Substitutions in an antibody Fv against a DUF3349 protein

The target is a DUF3349 domain-containing protein from Planctomycetota.

Target sequence: MADDKTPEGNEVPDGAAGFPLIPPELGVHPLLLAVLHAYVFLDGSEPNIVNPAAADEAMEYLITYLQRLGGAELRRVKEDLATLAAFGKDEGWPKHAVRFLQDFLNANEIGRTP

Starting Fv, numbered sequentially along each chain: VH: EVKLEESGGGLVQPGGSMKLSCAASGFTFSDFWMDWVRQSPEKGLEWVAEIRDKKNGSAIHYAESVKGRFTVSRDDSKSSVYLQMNSLRAEDTGIYYCSGFPEDYWGQGTLVTVSA VL: QVVLTQSPGIMSASPGEKVTITCSASSSIYAIYWFQQKPGTSPKLWIYSTKNLASGVPARFRGSGSGTSYSLTISRMEAEDAATYYCQQEIQFPYTFGGGTKLEIK

A model of the two together, with the target as the first chain:
Amino acid sequence: MADDKTPEGNEVPDGAAGFPLIPPELGVHPLLLAVLHAYVFLDGSEPNIVNPAAADEAMEYLITYLQRLGGAELRRVKEDLATLAAFGKDEGWPKHAVRFLQDFLNANEIGRTP
Amino acid sequence: EVKLEESGGGLVQPGGSMKLSCAASGFTFSDFWMDWVRQSPEKGLEWVAEIRDKKNGSAIHYAESVKGRFTVSRDDSKSSVYLQMNSLRAEDTGIYYCSGFPEDYWGQGTLVTVSA
Amino acid sequence: QVVLTQSPGIMSASPGEKVTITCSASSSIYAIYWFQQKPGTSPKLWIYSTKNLASGVPARFRGSGSGTSYSLTISRMEAEDAATYYCQQEIQFPYTFGGGTKLEIK
């Protein structure tokens, strides 16, 4: 939906990736949502918006901290990602967006014992 | 056990019609989006159509090559998806698979041969 | 639509040899999927979301890439790896597959 009230000088550039706003009723941990928003912006934005080498470095730090998850915290994150993936499918998101949520931990080797 | 089983393929003349079925079991079919994918030696794998679940208004998408000739439909009470193929052409020849989403389930395929 | 171009179309490799198969997209995409198919069987999801191995896929397989350039690599060719490999995108309609790479054992 286009919004014609964009302030001068604050336009969102074409090619910027965004993770949708998630209803609080889903009960998904807000820190997970914040990390996912940042990750999608860094990983999915075009090179003229986010420098790929800088994005890779930033994501490495995000993933490094996420790799500290274990026990009940990791279980909660797995459950929340499953909830988000089901929500996205029900909302008709593109398949790749749903698969991204399904695959997030595995793709970044989170929860694997070194 | 998850199973997708295609049926209804066979030999048909150009310009003819044929209806394919895909019967599902072992999962909650009504929650799945279902796709048809076909395969020929000449073109390899080619996506044909998708029909989404009821929450998505059973939204339908077609490959341009089949739009207007093929109709995808589903019957959740029978856990089945269908592909009605009209005005068939030689290039429609191939093995037709049904596949599911969000889990990557595939059937074994049914052969459609369009030949004079 | 996004055209996926696989290279090479056919290749042979000796046991133990490193194999690389490429998939180029006509425009930037977020992720690629790889399928393995052997004669007489359905395609099998092999690598999902660019780099993740599907269940049961040997660790010698690796996926990589971003933007318009993607690859599937086998670190040490095994006879059982002889198959046709297809890349796929599902970022936008129409979903598209690459033309396939037939990998043969020498």

Every structure and binding outcome described here is computed rather than measured.

Trial 1 combines heavy-chain D53->Y and F101->Y with light-chain K51->R. Predicted binding is greatly reduced. In the parent sequence, D53 forms a salt bridge with target K89, F101 lies against target K89, K95, V98 and R99, and K51 has no stable contact. Losing the charge or adding a hydroxyl at 101 may be costly, but the variant cannot be placed reliably.

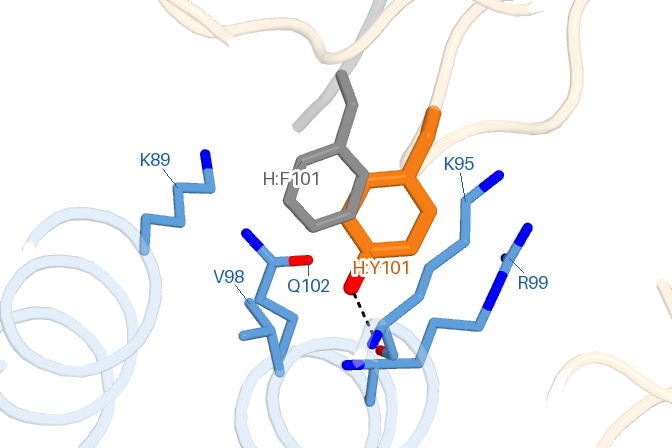
Heavy-chain F101->Y near target K89, K95, V98 and R99, with the old side chain gray, the new one orange and target residues blue. These views use one predicted model apiece and draw its polar contacts as dashes; the text counts only contacts that most of the models share.

Trial 2 makes heavy-chain D31->L and E50->Y with light-chain Y33->N and Y95->F, and predicted binding is sharply reduced. No dependable complex emerges. Tyrosine cannot reproduce the salt bridge from E50 to target K95, and asparagine lacks the ring that Y33 rests on target R99, so either loss could contribute.

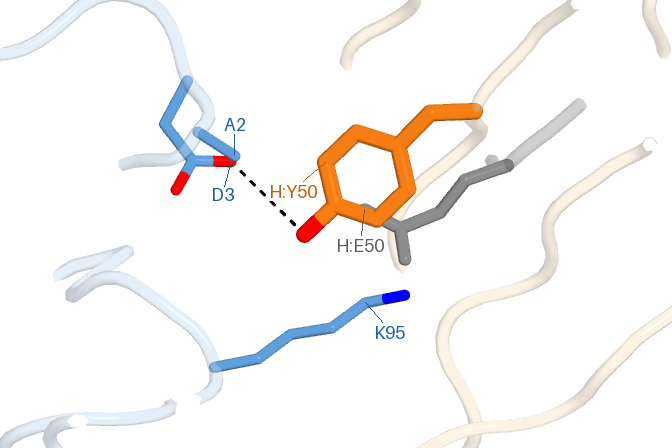
Heavy-chain E50->Y with target A2, D3 and K95.

Trial 3 joins heavy-chain F101->R to light-chain Y30->R, Y48->L and Y95->M. Predicted binding is much reduced, and the geometry is uncertain. Arginine at 101 would put a positive charge among target K89, K95 and R99, making repulsion a plausible cause.

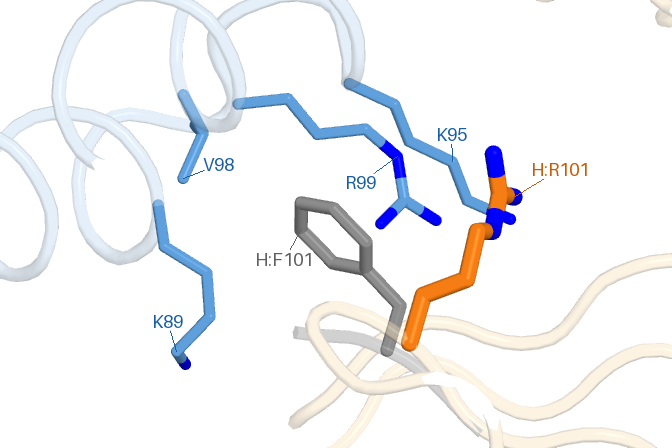
Heavy-chain F101->R overlaid on the parent complex, near target K89, K95 and R99.

Trial 4 tests heavy-chain R52->Q, K55->R and P102->W, which greatly reduce predicted binding. In the parent, R52 hydrogen-bonds to the target G92 backbone, K55 pairs with target D90, and P102 touches target K89. Tryptophan may be too bulky for the proline's place, though the new contacts are unresolved.

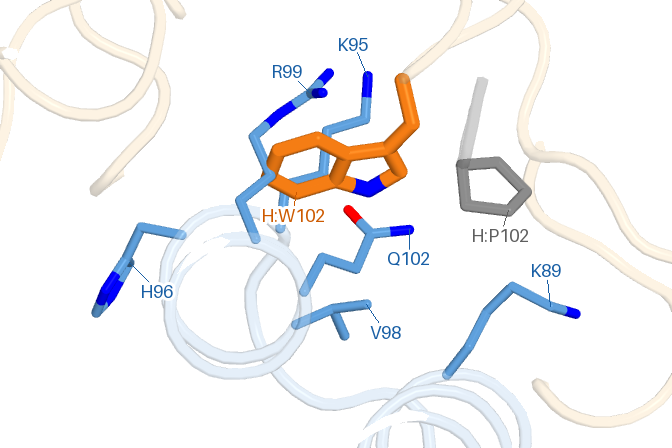
Heavy-chain P102->W overlaid on the parent complex, near target K89, R99 and Q102.

Trial 5 makes light-chain Y33->R, E90->K, I91->A and Y95->F. Predicted binding is severely reduced, with no reliable arrangement. Target R99 normally rests against Y33 and forms a salt bridge with E90, so making both partners positive probably repels it.

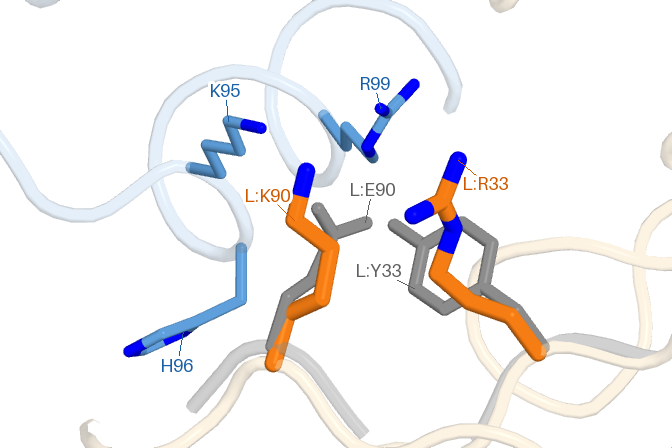
Light-chain E90->K and Y33->R overlaid on the parent complex, near target K95, H96 and R99.

Trial 6 pairs heavy-chain R52->H and N56->Y with light-chain Y30->F and Y48->D, and predicted binding is greatly reduced. The parent's R52 and N56 hydrogen-bond to the target backbone, while Y48 lies on target D103. Aspartate at 48 could repel that acid, although the variant's placement is too uncertain to tell.

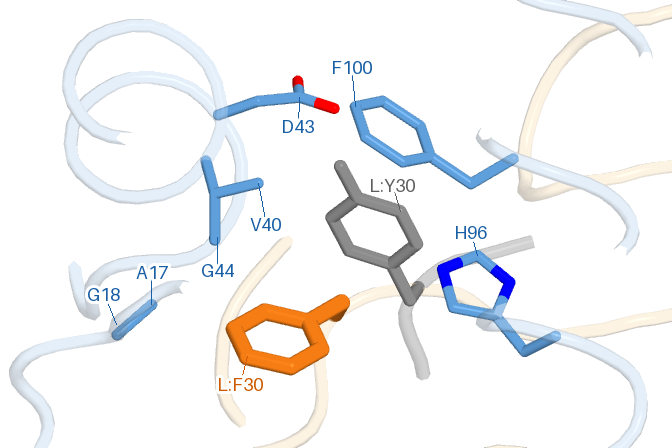
Light-chain Y30->F near target G44, H96 and F100.

Trial 7 introduces heavy-chain D31->W and P102->L with light-chain E90->D and Y95->I. The reduction in predicted binding is large. The original heavy-chain pair contacts target K89 and the light-chain pair contacts target K95. Both lysine sites may be disturbed, but there is no trustworthy structure to show how.

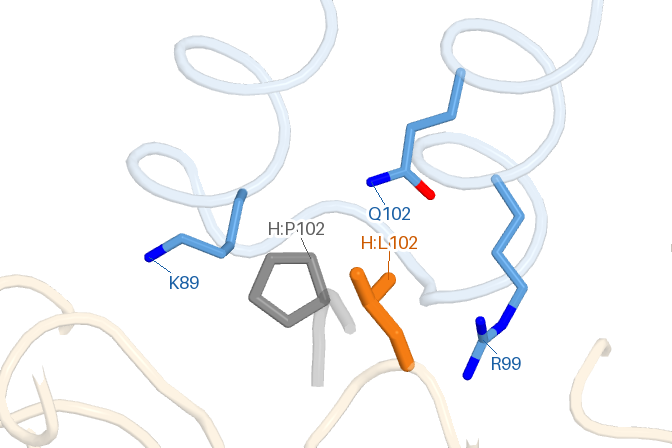
Heavy-chain P102->L overlaid on the parent complex, near target K89, R99 and Q102.

Trial 8 makes heavy-chain D53->G with light-chain E90->D and I91->D. Predicted binding is reduced. The shorter acid at 90 keeps its salt bridge to target R99 but no longer packs against it. Glycine gives up the bridge to target K89, which also loses contact with heavy-chain F101 and P102. These losses apparently outweigh a new hydrogen bond from light-chain D91 to target H96 and a new bridge from heavy-chain D104 to target R99.

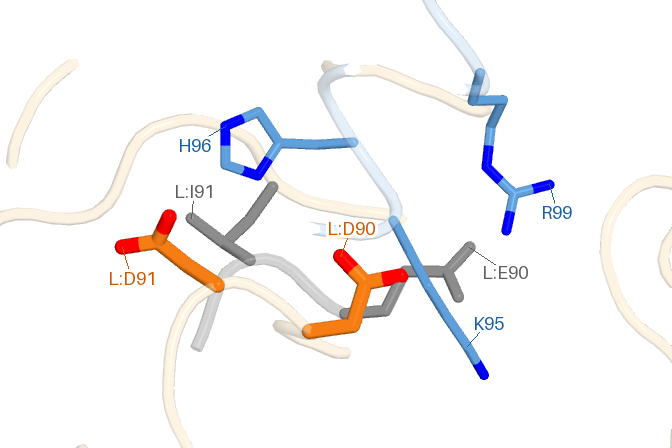
Light-chain E90->D and I91->D with target K95, H96 and R99.

Trial 9 combines heavy-chain N56->Y with light-chain Y30->I, Y48->S and S49->Y, leaving predicted binding much reduced. Y56 rests on target K89, E91 and G92 without the asparagine's bonds to the backbone. Y49 exchanges a hydrogen bond to target D103 for contact with target F100, and although S48 now bonds to D103, the antibody shifts. Bulky rings seem poor replacements for these small polar groups.

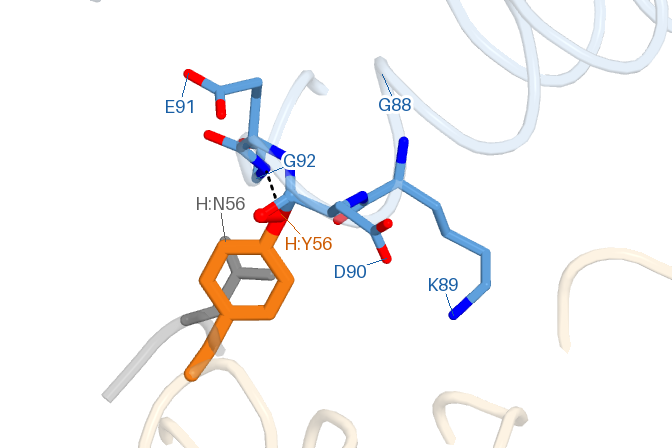
Heavy-chain N56->Y beside target K89, E91 and G92.

Trial 10 makes light-chain Y48->T, N52->T and I91->Y. Predicted binding is improved. Framework position 48 moves its hydrogen bond from target N106 to target D103, whose carboxylate is a good acceptor for a hydroxyl. T52 keeps the bond to the target A107 backbone and extends its packing to D103 and N106. Y91 lies against target H96, as isoleucine did. Compact threonines may fit this helix more closely, but no substitution is tested alone. All three enter the parent sequence.

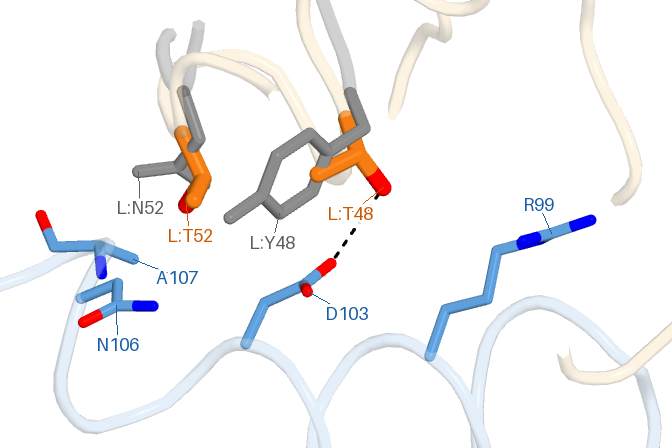
Light-chain N52->T and Y48->T with target D103, N106 and A107.

Trial 11 tests heavy-chain D31->N, D53->E and F101->N. Against the new parent sequence, predicted binding is greatly reduced, and the complex is poorly defined. Small, polar asparagine probably cannot cover target V98 and the neighbouring lysine and arginine stems as phenylalanine does.

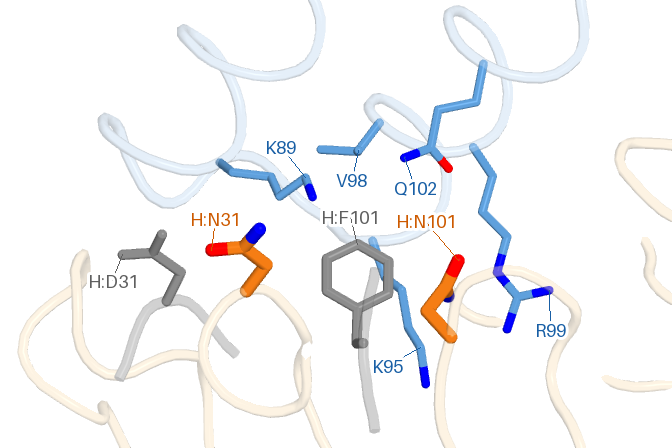
Heavy-chain F101->N and D31->N near target K89, K95, V98 and R99.

Trial 12 joins heavy-chain D53->E to light-chain T48->P and Y95->W, and predicted binding is sharply reduced. E53 loses the salt bridge to target K89 yet stays near the like charge of target D90. Proline loses the threonine's hold on target D103, while W95 still touches target K95. New backbone hydrogen bonds elsewhere apparently do not compensate.

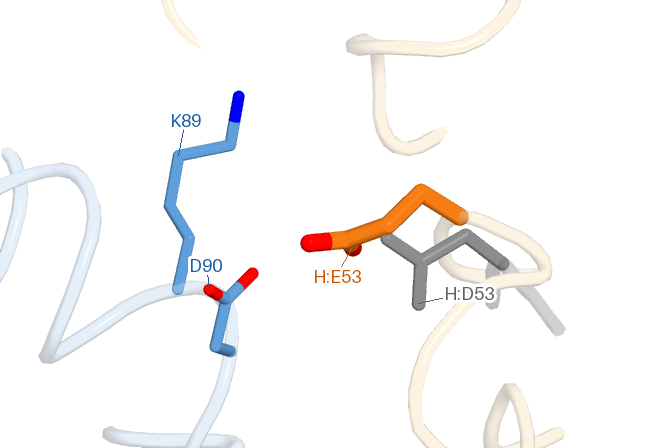
Heavy-chain D53->E beside target K89 and D90.

Trial 13 makes heavy-chain N56->H with light-chain Y30->F, T48->L and E90->M. These reduce predicted binding. The antibody repositions, and F30 gains packing on target A17, V40 and G44. However, light-chain position 90 and heavy-chain E50 and D53 lose their salt bridges to target R99, K95 and K89, respectively. Extra nonpolar contact seems not to repay the lost charge pairing.

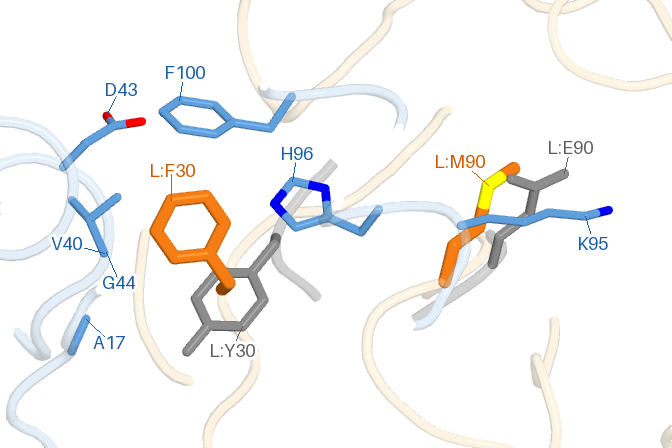
Light-chain Y30->F and E90->M near target A17, V40, K95 and H96.

Trial 14 combines heavy-chain N56->M and F101->I with light-chain Y33->K and Y91->H. Predicted binding is strongly reduced, and no new contacts can be assigned. Target R99 would lose the neighbouring rings of F101 and Y33 and face a lysine, a likely unfavourable exchange.

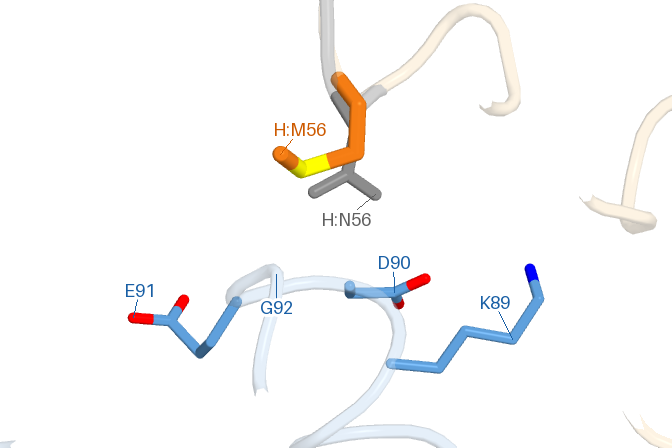
Heavy-chain N56->M overlaid on the parent complex, near target K89 and G92.

Trial 15 introduces heavy-chain D31->E, D35->Y and S58->Y with light-chain I32->V, and predicted binding is improved. Y35 replaces a salt bridge to target K95 with a hydrogen bond and packing. That lysine also changes acidic partner, from heavy-chain E50 to light-chain E90. Lysine has a hydrocarbon stem and a charged tip, so a tyrosine plus an acid may serve both parts. E31 keeps the backbone hydrogen bond to target K89, while Y58 and V32 make no lasting contact. Y35 is thus a plausible but unproven source of the gain, and all four substitutions pass into the parent sequence.

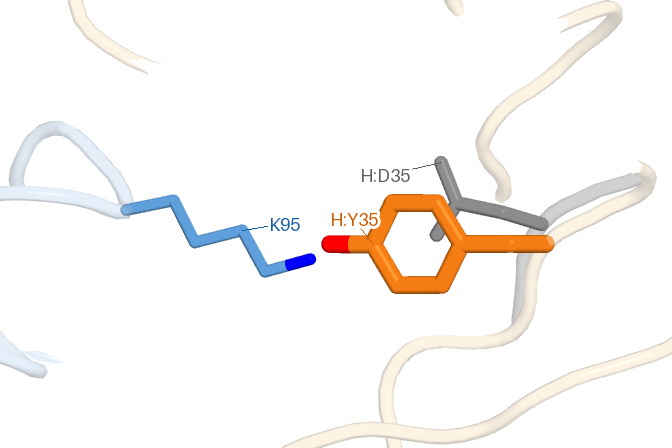
Heavy-chain D35->Y beside target K95.

Trial 16 makes light-chain Y30->M, A31->M and F93->Y. Predicted binding is essentially unchanged, and the parent sequence is kept. Position 30 trades target H96 and F100 for target G44, M31 only grazes F100, and Y93 makes no stable contact. This edge of the interface appears tolerant.

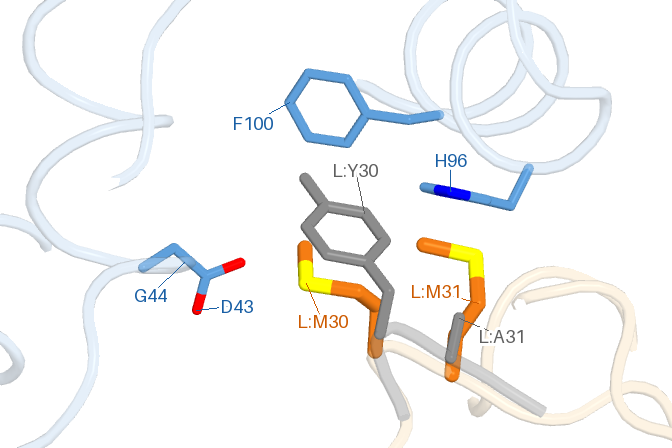
Light-chain Y30->M and A31->M near target G44, H96 and F100.

Trial 17 pairs heavy-chain K54->E and G57->N with light-chain A31->M, leaving predicted binding about the same. Neither heavy-chain position engages the target before or after, which may explain why even a charge reversal matters little. M31 again just brushes target F100. None is carried forward.

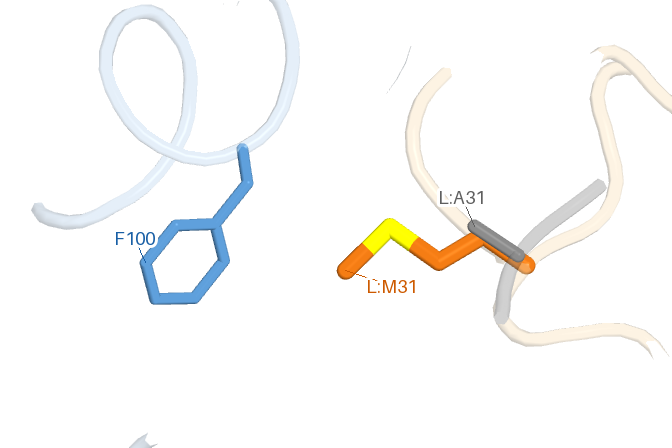
Light-chain A31->M beside target F100.

The best design overall comes from trial 15, with predicted binding greatly improved over the start. It carries heavy-chain D31->E, D35->Y and S58->Y, and light-chain I32->V, Y48->T, N52->T and I91->Y.

Final sequence: VH: EVKLEESGGGLVQPGGSMKLSCAASGFTFSEFWMYWVRQSPEKGLEWVAEIRDKKNGYAIHYAESVKGRFTVSRDDSKSSVYLQMNSLRAEDTGIYYCSGFPEDYWGQGTLVTVSA VL: QVVLTQSPGIMSASPGEKVTITCSASSSIYAVYWFQQKPGTSPKLWITSTKTLASGVPARFRGSGSGTSYSLTISRMEAEDAATYYCQQEYQFPYTFGGGTKLEIK

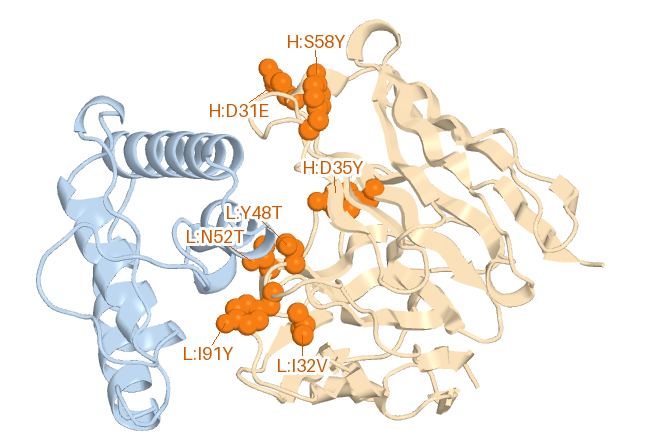
The final complex, with the target pale blue, the binder pale orange and side chains that differ from the start as orange spheres.

The predictions favor surrounding target K89, K95 and R99 with rings for packing and acids for charge pairing. Heavy-chain W33, Y35 and F101 and light-chain Y33 and Y95 supply the aromatic rings, helped by compact heavy-chain P102, while heavy-chain D53 and light-chain E90 supply the acids. Around this core, they favor heavy-chain K55 opposite target D90, hydrogen-bond donors at heavy-chain 52 and 56 for the backbone at target G92, and light-chain Y91 against target H96. Small hydroxyl side chains at light-chain 48, 49 and 52 appear to suit the target helix from D103 to A107.

Because substitutions always come in groups, these preferences are inferences. The predictions argue against placing positive charge beside the target's basic cluster, removing the core rings, altering those two acids, or putting bulky groups at heavy-chain 56 and 102.